Substitutions in a nanobody against an Acinetobacter NF045616 family protein

The starting design was a 116-residue nanobody directed at an NF045616 family extracytoplasmic (lipo)protein from Acinetobacter. All structures and outcomes described here come from computation, and none from experiment.

Target sequence: MKIYFLTILSSFFVLSIGCAQPINHELKIGIKNSDHLCLFTENSKTYLDETNSFLVFISEIQVQGGYIHIYSREYKNRKFPINEKDCIPIPLSAIKFNTPYSINLETNKNFTTDICVNNTENKIKVEYLVAGKLNCS

Starting nanobody sequence: EVQLVESGGGLVQAGGSLGLSCSASGLISSILYMGWYRQAPGKQREFVARIYIGDITRYADTVKGRFTISRDNAKNTVYLQMNSLKPEDTAVYYCSSIIYPYIEYWGQGTLVTVSS

Co-folded model of the target and the binder:
């Protein structure tokens, strides 16, 4: 049993007042033409917010949990990438293999996934990173 | 354990200016973005502004050109400078942040009242 869990129970007034809630939606990542990531939401309730645009941004995840900004682009007048056929292409040249990235698509919701891209035996594969995993397999 | 605390709200006349700040405290890992939402009486909460990693900013159309978001990463603090205020800007302003592992946090809000 984790010691933190018992400590939390004894100190409700300090720790239990958090306003945190899980709200991130999963971003889907495909591979297009063997040279692009393909970003899409697979969520039919996705729509533009009051900015009438959406933002894609990518950060490199550091071993100690920090982010380094790699890429961002705002899209206007672009068909919304709900389905894979309408995805946002990101060239693989923009990222390094075997390096963890946080990939985000911001609309009325934030769609996020953490990934590595592996190139093993000339096969490009996307590894989805679970919470707490800051490195590639 | 992570808490967002807003400050700077108050009463101001139309055409005036007001600055808000929001500080994140506690065990802060990686902040994905910080931003502001507002809720007027009887209305749904609406997006105002966000600032992302790399200092990318986004604004609601209704505030663009009048409001400016900025941050101080060393202090885990975001600021909202509100200029040319209108009575329709009257609302409770909420700070929001997404912090790894992608948990959304909200402050308790600060009231801004713009009188005509």

Residues are numbered sequentially along each chain, without an antibody numbering scheme. The nanobody lay mostly against the target's strands. Its CDR1 touched target Y67, its CDR2 covered target L55, F57, H69 and E106, and its CDR3 reached target N24, D114 and the loop around G132. Each variant was built on the current lead, initially this design, and compared with it. All substitutions were in the nanobody.

R50L+Y100K was a much poorer predicted binder. In CDR2, R50 had formed a salt bridge with target E106, which leucine cannot do. In CDR3, Y100 had rested against target Y67 and L134 and hydrogen bonded to the backbone of target G132, and lysine put a charge in place of its ring. No reliable pose emerged, and either change could have been responsible.

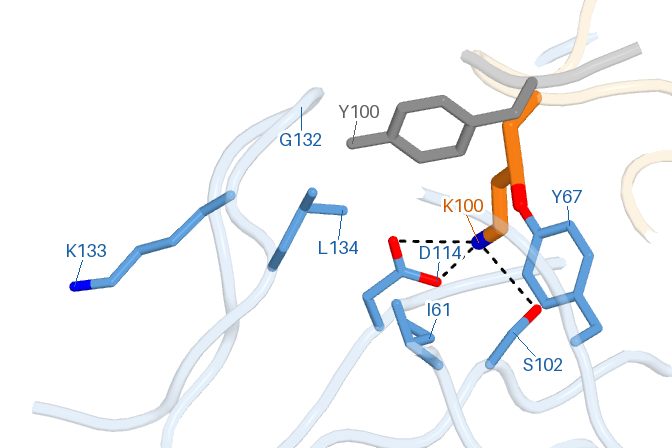
Y100K near target Y67, G132 and L134, with the old side chain in gray, the new one in orange and target residues in blue. Dashes in these pictures mark polar contacts in a single prediction; the text counts only contacts that most of the models share.

Y52D+Y100F gave a poorer predicted binder. Y52 in CDR2 had lain across target L55, F57 and E106. Of these, the short aspartate kept only F57, adding a hydrogen bond to target S72. F100 stayed against target Y67 and L134 and reached target G65 and G66, but lost the bond to target G132, probably for want of a hydroxyl.

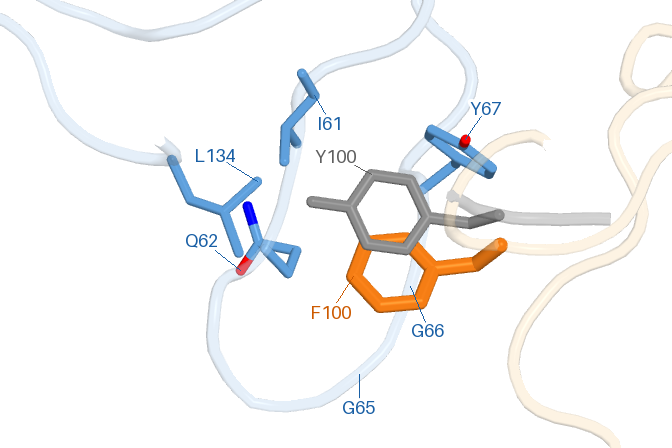
Y100F near target G65, G66, Y67 and L134, with the old binder laid onto the new pose.

With G54H+I103L, the nanobody was a poorer predicted binder. G54 in CDR2 had only grazed target H69, whereas histidine met target F57, H69 and S72. Neighbouring I56 lost its contact with target S72, and CDR3 position 103 no longer held target A20. The histidine may have competed with I56 for space, though the contacts did not settle the cause.

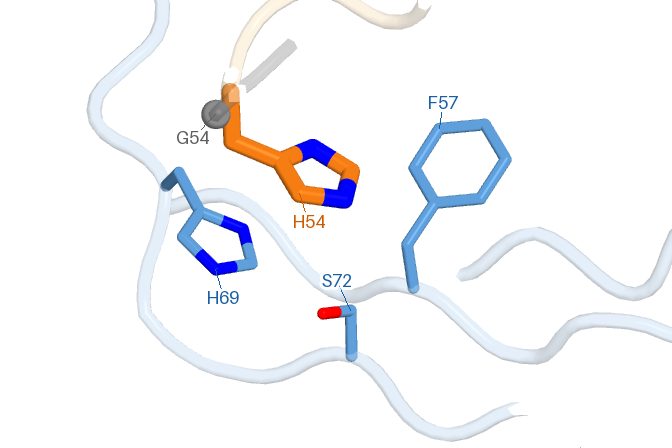
G54H beside target F57, H69 and S72.

L32F+Y102E produced a much poorer predicted binder, with no dependable pose. L32 in CDR1 had leaned on target Y67, where phenylalanine may have been too bulky. Y102 in CDR3 had hydrogen bonded to target Y67, S102 and D114. A glutamate there would bring a negative charge close to that aspartate, a plausible source of repulsion.

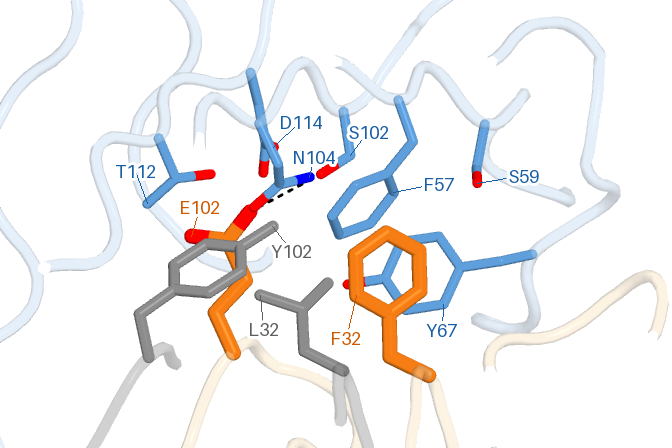
Y102E and L32F with target F57, Y67, S102, T112 and D114.

R50Y+Y52N was a far poorer predicted binder and could not be placed on the target with confidence. Both positions had touched target E106. Tyrosine at 50 removed the charge that paired with it, while asparagine at 52 offered little nonpolar surface to target L55 and F57.

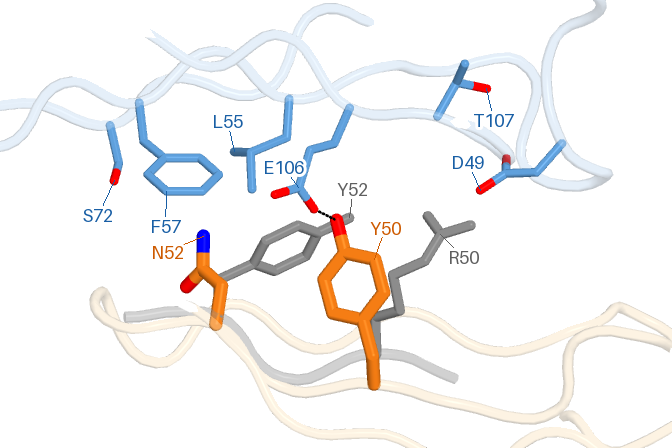
Y52N and R50Y near target L55, F57 and E106.

A much poorer predicted binder came from G54E+I56L, which also lacked a trustworthy pose. I56 in CDR2 had fitted against target L55, H69 and S72, and leucine branches differently despite its equal size. Glutamate added bulk and charge where glycine had only brushed target H69. Either might have disturbed the loop's fit.

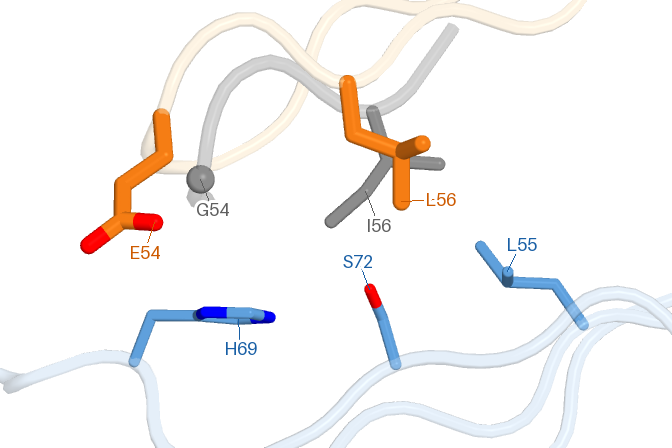
I56L and G54E near target L55, H69 and S72.

Y52S+R58K made a far poorer predicted binder, and its placement was uncertain. Serine removed the ring that had covered target L55 and F57. R58 in CDR2 had formed a salt bridge with target D49 and a hydrogen bond with target T51. Lysine retains the charge but lacks arginine's broad, flat group for bonding in several directions.

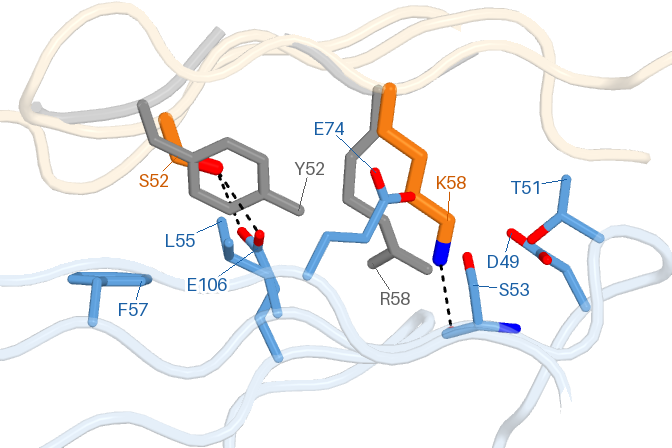
R58K and Y52S with target D49, T51, L55, F57 and E106.

R50K+S96E was a better predicted binder and became the current lead. Lysine preserved both the packing and the salt bridge with target E106. Position 96, at the base of CDR3, made no lasting target contact as serine or glutamate. Elsewhere, Y100 lost its contact with target Y67, and I103 and E104 theirs with target A20 and Q21. The contacts did not explain the gain.

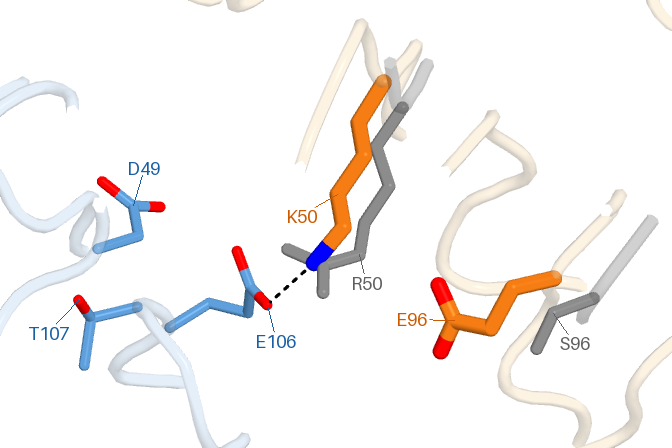
R50K and S96E with target D49, E106 and T107.

K50R+I98F gave a poorer predicted binder than this lead. Arginine kept the salt bridge to target E106 but did not pack against it as lysine had. In CDR3, I98 had only skimmed target N110, while the larger phenylalanine met target N24 and N110. Meanwhile I53 lost its packing with target H69, and Y102 with target Y67, which may have outweighed the added surface.

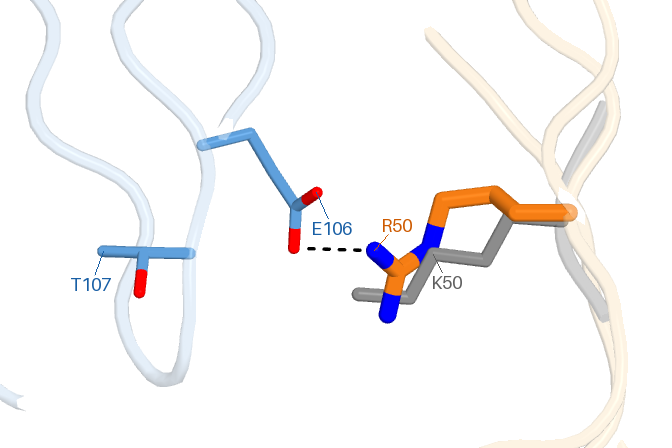
K50R beside target E106 and T107.

R58K+Y102R was a much poorer predicted binder. In the lead, R58 formed salt bridges with target D49, E74 and E106 and hydrogen bonds with target T51 and S53. The pose shifted, and K58 made only glancing contact with target S53 and E74. R102 gave up tyrosine's bond to target S102 but formed a salt bridge with target D114. The lost network at 58 seemed the likelier cost.

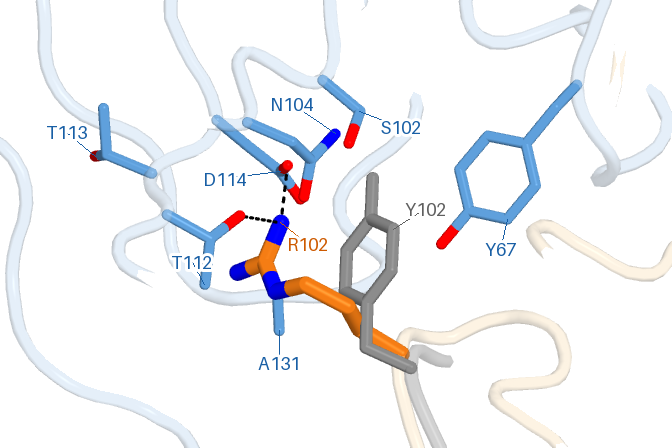
Y102R among target Y67, S102, T112 and D114.

Y52K+R58N yielded a far poorer predicted binder without a credible pose. Y52 had been hydrogen bonding to target E106 as well as covering target L55 and F57. Lysine could in principle pair with the glutamate but had no ring for the nonpolar patch, and neutral asparagine could not replace the salt bridges of R58.

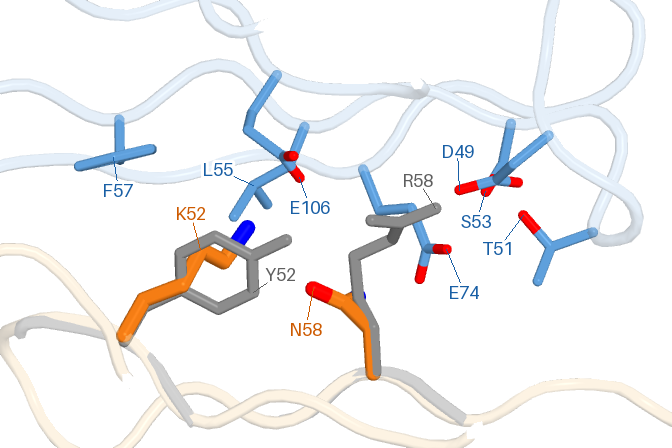
R58N and Y52K near target D49, L55, F57, E74 and E106, with the variant laid onto the earlier design's pose.

I98F+Y102R was a better predicted binder and replaced the current lead. The pose shifted, and F98 settled against target N24 and T112, where isoleucine had only skimmed target N110. R102 traded tyrosine's hydrogen bond with target D114 for a salt bridge, touched target T113 and A131, and bonded to the backbone of target L129. Y33 in CDR1 left target E106 and gained a hydrogen bond to target N24. Both substitutions had appeared in poorer variants with other partners, so they may have suited the new pose jointly.

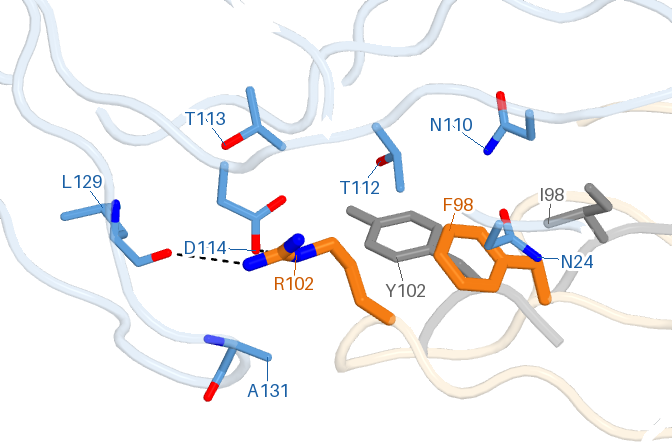
Y102R and I98F with target N24, T112, D114, L129 and A131.

S30A+Y52E resulted in a much poorer predicted binder. Alanine in CDR1 touched target G66 and Y67 but lost serine's hydrogen bond to the backbone of target Y67. Like the earlier aspartate, E52 kept target F57 and bonded to target S72 while leaving target L55 and E106. An acid probably sat badly between a nonpolar patch and another acid.

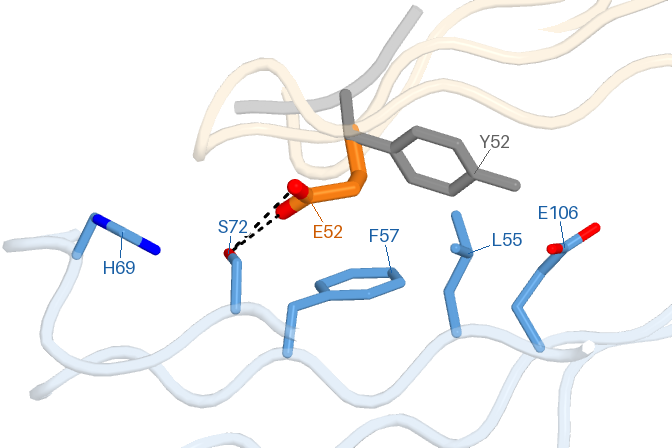
Y52E near target L55, F57, S72 and E106.

S30G+K50R made a better predicted binder and was carried forward, together with E96, F98 and R102. Glycine also lost the bond to target Y67 and only brushed target G65, G66 and Y67, so that bond appeared dispensable. R50 matched lysine's packing and salt bridge with target E106. I53 gained contact with target I68, and I56 with target F57 and H69, although Y33, E96 and Y100 each lost some contact. A closer CDR2 fit may explain the result, but neither substitution was tested alone.

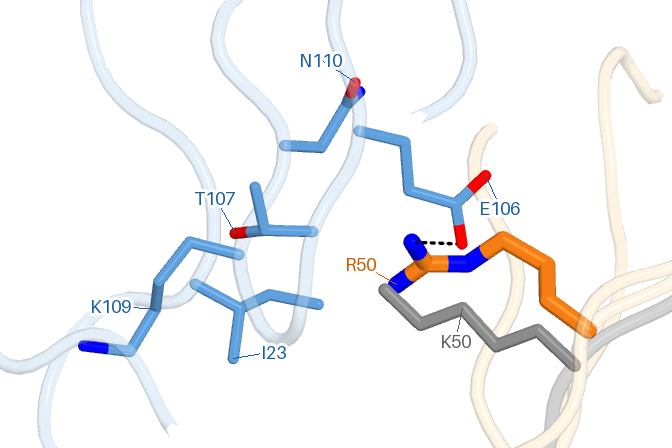
K50R with target E106, T107, K109 and N110.

L32M+Y100T was a far poorer predicted binder. Methionine kept leucine's contacts with target F57 and Y67 and added target S59. Y100 had spanned target I61, G65, Y67, G132 and L134, while threonine reached only target G65 and Y67, hydrogen bonding to both. P101 and R102 also left target A131. The short side chain seemed unable to hold the loop around target G132.

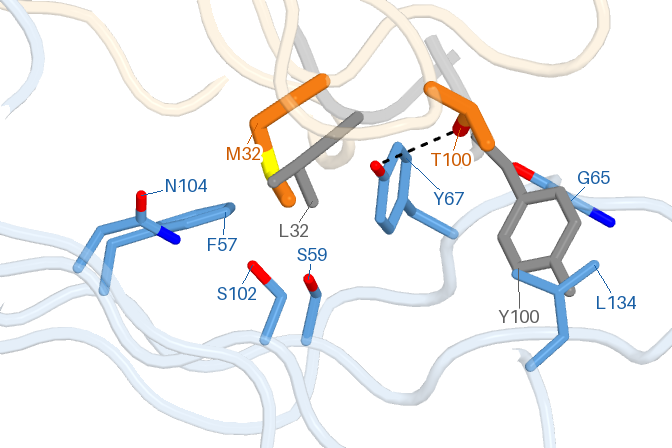
Y100T and L32M with target F57, S59, G65, Y67 and L134.

With R58K+Y100D, the result was a much poorer predicted binder. R58 had by now been bonding to the backbones of target S53 and T107, and lysine exchanged these bonds for a salt bridge with target D49. D100 retained only target Y67. The pose shifted, and framework residues Y37 and F47 lost their contacts with target N108, suggesting that weakening these two sites loosened the wider interface.

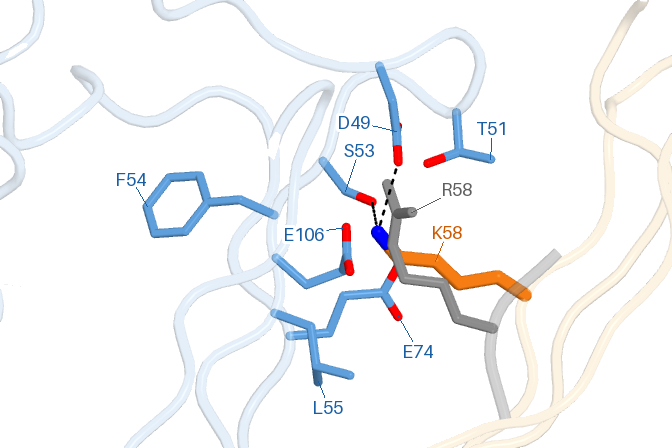
R58K near target D49, T51, S53 and E106.

The best design overall carried S30G+S96E+I98F+Y102R, with arginine restored at 50. It was a much better predicted binder than the start, with a confidently modelled interface.

Final nanobody sequence: EVQLVESGGGLVQAGGSLGLSCSASGLISGILYMGWYRQAPGKQREFVARIYIGDITRYADTVKGRFTISRDNAKNTVYLQMNSLKPEDTAVYYCESFIYPRIEYWGQGTLVTVSS

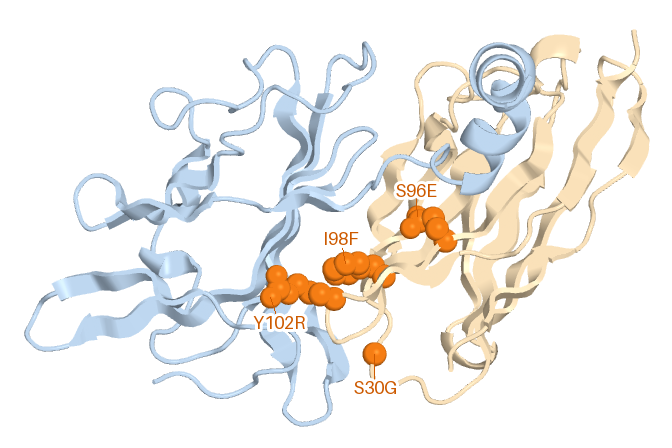
The final complex, with the target in pale blue, the binder in pale orange and side chains that differ from the start as orange spheres.

For this target, the predictions favor tyrosine at nanobody position 52, covering target L55 and F57 and bonding to target E106, and at 100, bridging target Y67 to G132 and L134. They favor arginine at 58 for its multiple polar contacts, arginine or lysine at 50 facing target E106, and F98 against target N24 and T112 together with R102 facing target D114. The nonpolar L32, I53 and I56 complete the cover over target F57, Y67 and H69, while glycine suffices at 30.

The predictions argue against small or charged residues at 52 and 100, neutral ones at 50, lysine or asparagine at 58, added bulk at 54, and an acid at 102. Because every substitution came paired with another, these preferences remain inferences from combinations.